Antibody Fv variants against a reactive intermediate/imine deaminase

The target was a reactive intermediate/imine deaminase, or possibly one domain of it. The antibody Fv faced a site made mostly of loops.

Target sequence: MDKQGIELPGAAKYGPYSAGVQSNGMFWLSGQIAVEFDDVKSQTQGALDKIDSLLKAANLSRDNICFAQILLADIDDFASMNEVYGSWIDSAEIKPARAAFAAAALPAGALVEIVVQGTR

Starting Fv: VH: EVQLVQSGAEVKKPGSSVKVSCKASGGIFSFDIFSWVRQAPGQGLEWMGGILPILDLTNYAQKFQGRVTITADESTSTAYMELSSLRSEDTAVYYCARLYKTEKGDISASWGQGTLVTVSS VL: NFMLTQPHSVSESPGKTVTISCTRSSGDIGRYLLYWYQQRPGSAPTTVIYRGTKRASGVPDRFSGSIDSSSNSASLTISGLKTEDEADYYCQSPSDPMLAPVFGGGTKLTVL

A model of the two together, with the target as the first chain:
């Protein structure tokens, strides 16, 4: 069992979970949010930037993502989120499978949370 | 309406530790960010660290890394800040602040009343 | 990493209008959450403005917040100044994940 954590140097200390986990060529990242930003487009870009940083820490890239979940506080923000996500993933050779839906609540009042998983 | 009530003033000796409590009421405790901010006499506001209880996610200012521990108890809706190896320059008022979601969906901030910690020999 | 810069002090007469600035050193200030806090002597801070422009509950409408992206600054404007407005005022924005606020240095408002 070769399970390993994925962490950013000097990052916030996570509680009873990891920022990411990798095992047997697969990886899972905890959901990312960026509540420092005021609007959903900026929060989407901020969450995606944090995903990029975690992938880089594991020597992975967007091309390794197989599945993305996008959780919205308000489904009416889908088009705005999708504009940013679409530009971000446009460079991937094969785009991930995806689910997007509204959640009853998100941590810290986030407008968007993005969860990715994949393989090397 | 959210409210934050902190524990009472403390007098401590150098080298000891202090643990300040911040009891929250209103809103959903676990989903809100709690920050600890201190203010030395005549000085501005200085962030020490914070916690998001639902994720047990903590972040500390570099200046306090290794000396501060921030925790939350969801069963009592109480956040805690413990500062160790106290020195005279740690004499300050210690505030908790809460980022919470209003009924309109915006994020606003609420402050506790402050806890004076005096470090003297 | 960024800084928020405020004037050290401002003063104005009762009944007049004062504006306190808060300039962000990097990143577009209009994209981030921004708060203004009032702190009277001996008291805890209280929120006056959140989201750059929205008044907190119970705050008189003579307090207003604005954002100017061209100067990368926020402003707190207080019209009809009263002696009770004499206080320290701080701007604040988050800087990292939602747990890392950055405070301006504070502005002492004197009402003469």

VH covered target loops Ala12–Tyr17 and Ala105–Gly109, while VL met the acidic stretch around Glu36 and Asp38. Antibody residues are marked VH or VL and numbered sequentially along each chain; unmarked residues belong to the target. All structures and binding effects were computed, and none was tested experimentally. Each design was compared with the reference, the best design so far, initially the starting Fv.

1. VH D56N/VL D96K changed an aspartate lying against Gly15 and Pro16 and another grazing Glu36. Predicted binding was unchanged, and the reference stayed. VL Lys96 reached Lys50, but backbone hydrogen bonds to Gly15 and Lys13 disappeared, perhaps cancelling that gain.

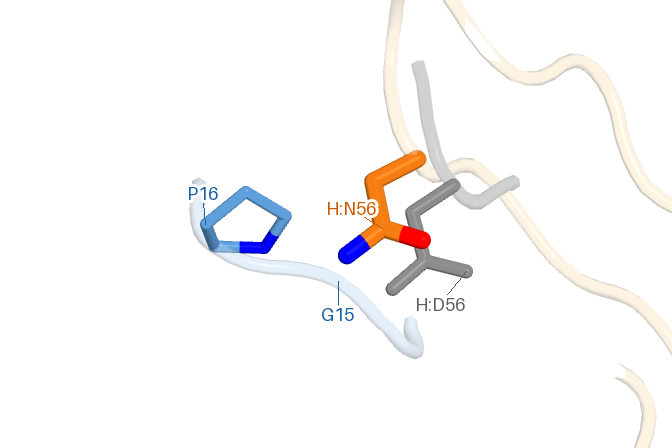
VH D56N beside Gly15 and Pro16, with the old side chain gray, the new one orange and target residues blue. Dashes in these pictures mark polar contacts in a single prediction; some don't hold up in repeat predictions, and the text doesn't count them.

2. VH I107L rearranged a side chain resting on Gly109. The swap was expected to make little difference and was dropped. Leucine only brushed Ala108 and Gly109, and VH Leu55 lost its hydrogen bond to Tyr17, apparently at little cost.

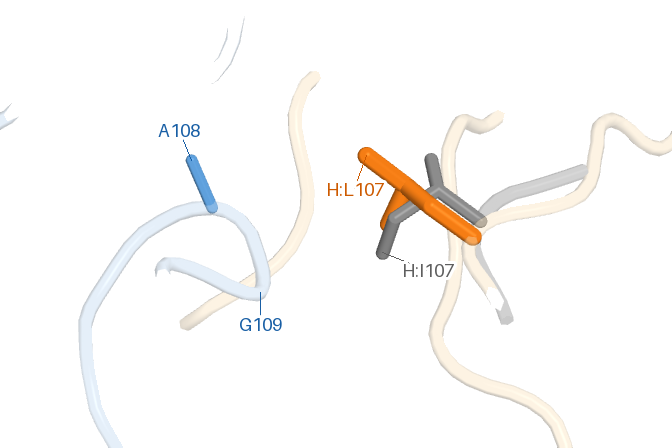
VH I107L beside Ala108 and Gly109.

3. VH L57Q/VL M98F replaced a leucine contacting Ala12 and Tyr14 and a methionine contacting target Ile33 and Val35. Modelled binding held level, so neither was kept. Glutamine added a hydrogen bond to Tyr17 while phenylalanine merely grazed Ala12, possibly an even trade.

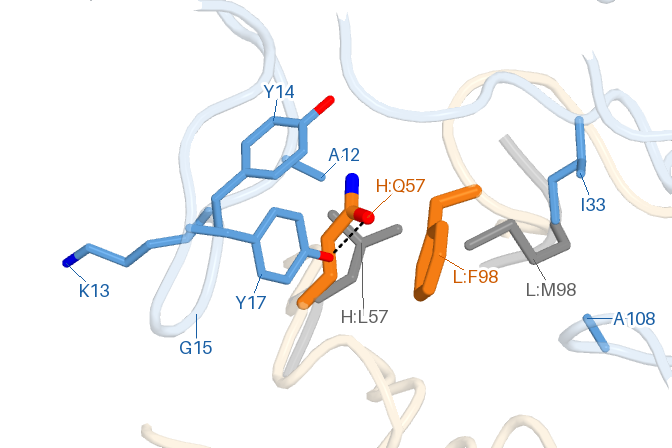
VH L57Q/VL M98F among target residues including Ala12, Tyr14, Tyr17 and Ile33.

4. VL L33I/M98P altered the same methionine and a leucine that touched Asp38 and shared a backbone hydrogen bond with Glu36. Binding was predicted to be similar, and the reference stood. Isoleucine added Phe37, perhaps offsetting the lost contact with target Ile33 and the lost bond between VH Thr58 and Lys13.

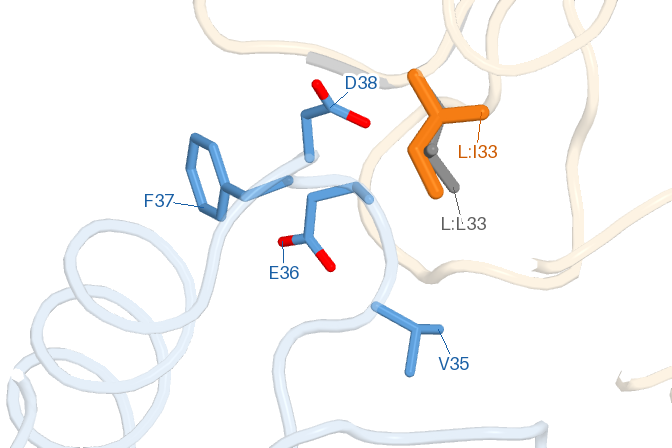
VL L33I beside Val35, Glu36, Phe37 and Asp38.

5. VL S95G removed a CDR-L3 side chain with no stable target contact. This design was predicted to bind better and became the reference. Glycine skimmed Glu36, and VH Leu55 gained contact with Pro107. Extra backbone freedom may have let the Fv settle, though these small contact changes explained little.

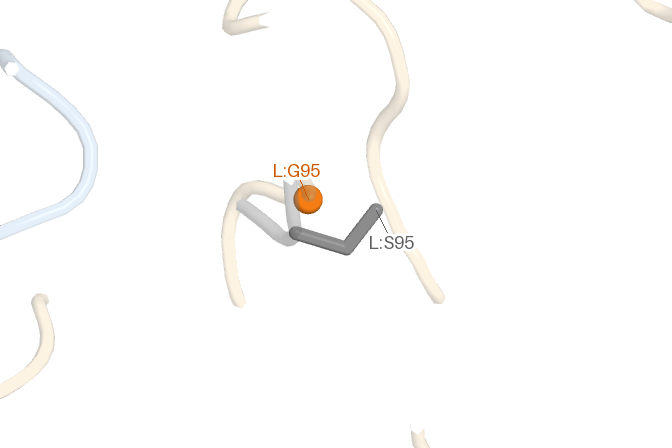
VL S95G, with no target residue near enough to draw.

6. VL L33A shortened the leucine lying against Asp38. The swap was expected to hurt and was discarded. Alanine kept the Glu36 backbone bond but lost Asp38, while VH lost its Gly15 bond and the packing of VH Leu57. A longer side chain here probably helped seat both chains.

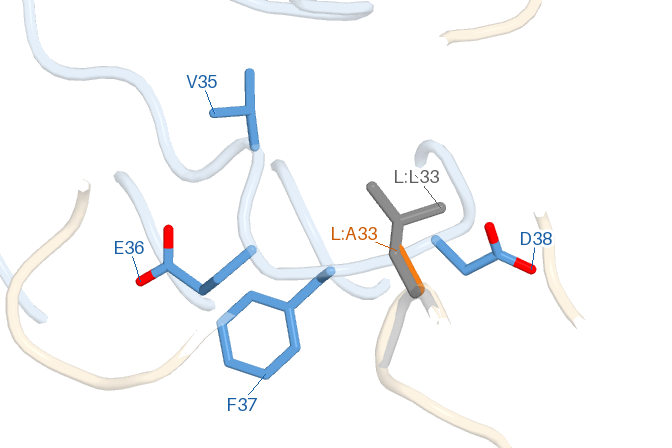
VL L33A beside Val35, Glu36, Phe37 and Asp38.

7. VH I28R/VL L33K replaced an isoleucine lacking steady contacts and that same leucine beside Asp38. Better binding was predicted, and both entered the reference. Lysine preserved the old contacts and added hydrogen bonds to the Val35 and Phe37 backbones. Arginine brushed Ala104 and Ala105, and VL Arg51 settled against Asp38. A long, positive hydrogen-bond donor plausibly suited the acidic loop, although neither swap was tested alone.

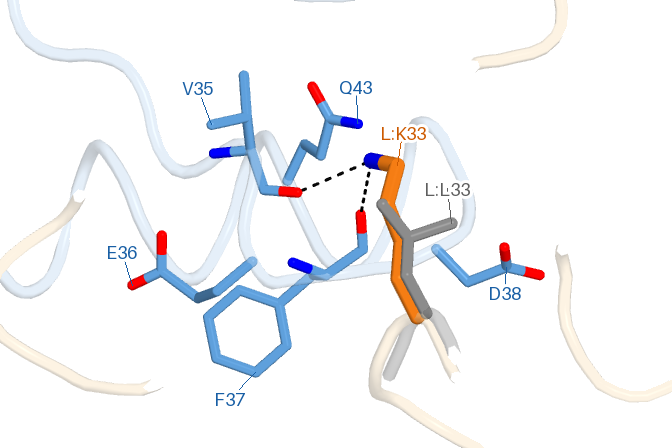
VL L33K beside Val35 through Asp38 and Gln43.

8. VH F31I/L57Y exchanged a phenylalanine spanning Ala105, Leu106 and Pro107, and the leucine on Ala12 and Tyr14. With predicted binding unmoved, neither was adopted. Isoleucine retained only the backbone bond to Ala108, while tyrosine added Lys13 and may have compensated.

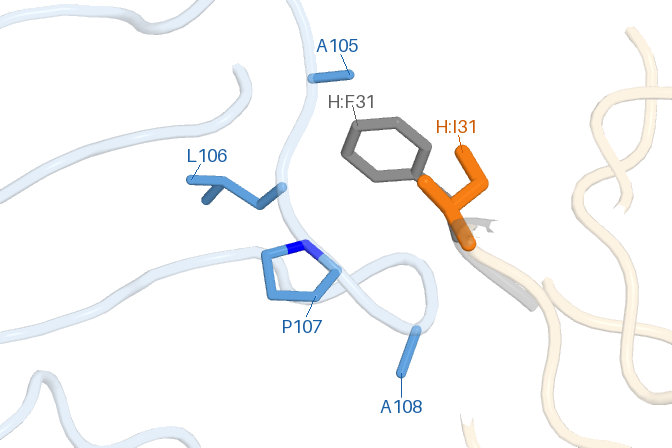
VH F31I beside Ala105 through Ala108.

9. VH I107V/VL P97E trimmed the isoleucine on Gly109 and replaced a proline grazing Gly10. The pair was expected to help and was carried forward. Valine still rested on Gly109, and glutamate lightly touched Ala11. VL Asp96 no longer sat near Glu36, though VH Phe31 lost Pro107 and VL Lys33 lost its Phe37 bond. Reduced charge repulsion or an easier fit for valine could have been responsible.

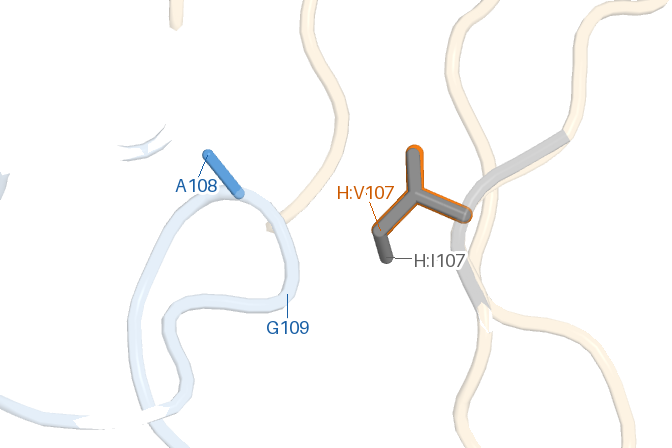
VH I107V beside Ala108 and Gly109.

10. VH L57A/VL P101L changed a leucine now resting only on Tyr14 and a proline without lasting contacts. The prediction was neutral, leaving the reference in place. Alanine skimmed Lys13 through Gly15, the new leucine found no partner, and VH Leu55 lost its Tyr17 bond. Bulk at VH position 57 seemed dispensable.

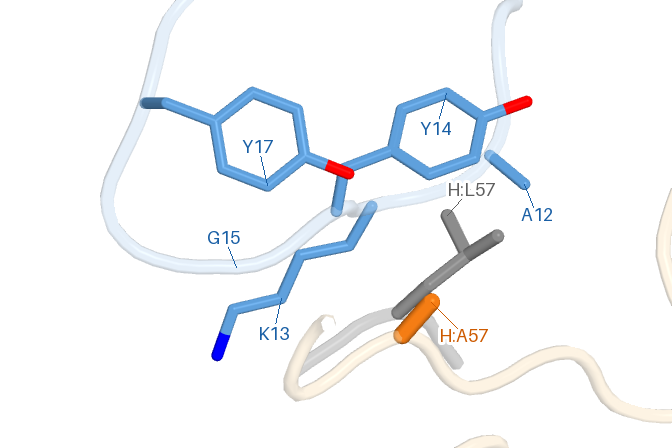
VH L57A beside Ala12 through Gly15 and Tyr17.

11. VH R28L/VL G95S replaced the arginine brushing Ala104 and Ala105 and the glycine near Glu36. No clear change was predicted, and neither was retained. Both new residues made only faint contacts, VL Asp96 approached Glu36 again, and VL Arg51 lost its packing against Asp38. Neither replaced residue looked essential in this background, and charge repulsion alone seemed a weaker explanation for design 9.

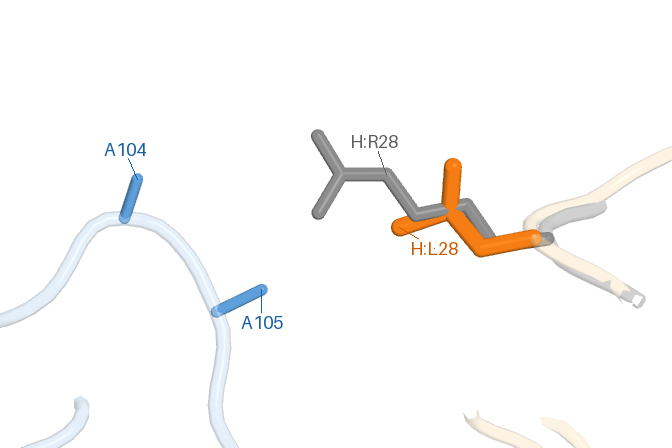
VH R28L beside Ala104 and Ala105.

12. VH I33V/V107L altered the side chains on Ala108 and Gly109, respectively. This design was predicted to bind worse and was set aside. VH Val33 kept Ala108 and VL Lys33 regained its Phe37 bond, but VH Leu107 made only glancing contacts. Since leucine had matched isoleucine in design 2, valine may have fitted better than either, although shortening VH Ile33 could also have mattered.

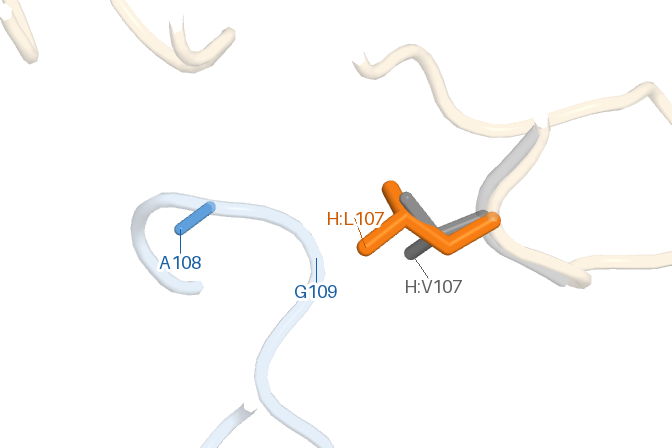
VH V107L beside Ala108 and Gly109.

13. VL R51K exchanged the arginine salt-bridged to Asp38. Expected binding stayed about the same, as did the reference. Lysine preserved the bridge and added a hydrogen bond to the Asp38 backbone, suggesting that either positive side chain served.

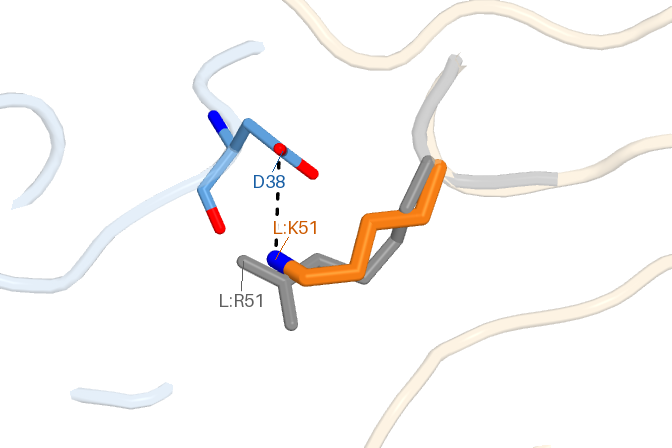
VL R51K beside Asp38.

14. VH T58D replaced a threonine whose backbone bonded to that of Lys13. It was expected neither to help nor to hurt and was not kept. Aspartate only grazed Ala12 and Lys13, while VL Met98 gained contact with target Ile33, possibly balancing the lost bond.

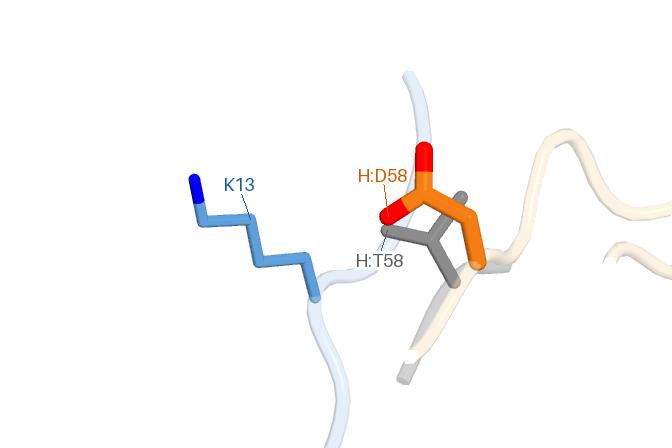
VH T58D beside Lys13.

15. VH F31M/VL P94H changed the phenylalanine on Ala105 and Leu106 and a proline against Glu36. Predicted binding matched the reference, which remained. Methionine also reached Pro107, and histidine kept Glu36. Gains elsewhere, including VL Met98 on Val35, may have offset losses such as VL Tyr32 on Glu36.

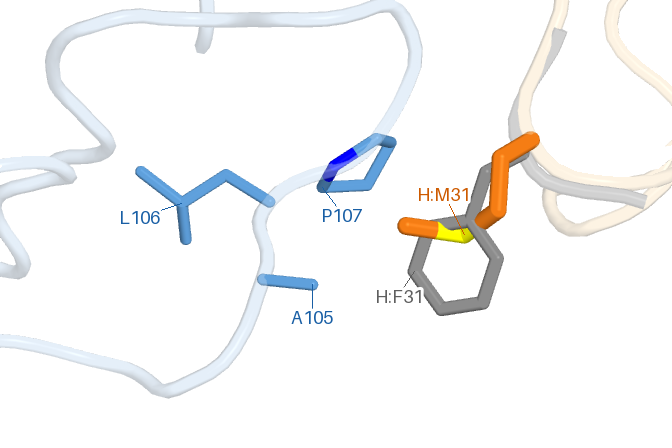
VH F31M beside Ala105, Leu106 and Pro107.

Design 9 was the best overall, predicted to bind far better than the start, with a confidently modelled interface. It carried VH I28R/I107V and VL L33K/S95G/P97E.

Final Fv: VH: EVQLVQSGAEVKKPGSSVKVSCKASGGRFSFDIFSWVRQAPGQGLEWMGGILPILDLTNYAQKFQGRVTITADESTSTAYMELSSLRSEDTAVYYCARLYKTEKGDVSASWGQGTLVTVSS VL: NFMLTQPHSVSESPGKTVTISCTRSSGDIGRYKLYWYQQRPGSAPTTVIYRGTKRASGVPDRFSGSIDSSSNSASLTISGLKTEDEADYYCQSPGDEMLAPVFGGGTKLTVL

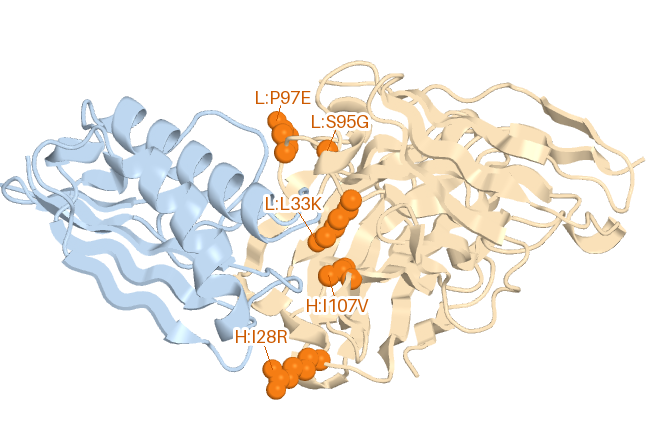
The final complex, with the target pale blue, the Fv pale orange and side chains differing from the start as orange spheres.

At the acidic loop, the predictions favored long, positive side chains: lysine at VL 33 and arginine or lysine at VL 51, supported by VL Arg31 and VL Tyr32 against Phe37. Along Ala105–Gly109 they favored hydrophobic contacts from VH positions 31, 33, 52, 54 and 55, with a compact valine at VH 107. VH positions 55–58 held Lys13–Tyr17 partly through backbone hydrogen bonds, and VH 56–58 accepted varied side chains. VL Gly95 was predicted to help when introduced, whereas VH Arg28, VH Val107, VL Lys33 and VL Glu97 had support only from paired swaps. The predictions argued against alanine at VL 33 and against combining valine at VH 33 with leucine at VH 107.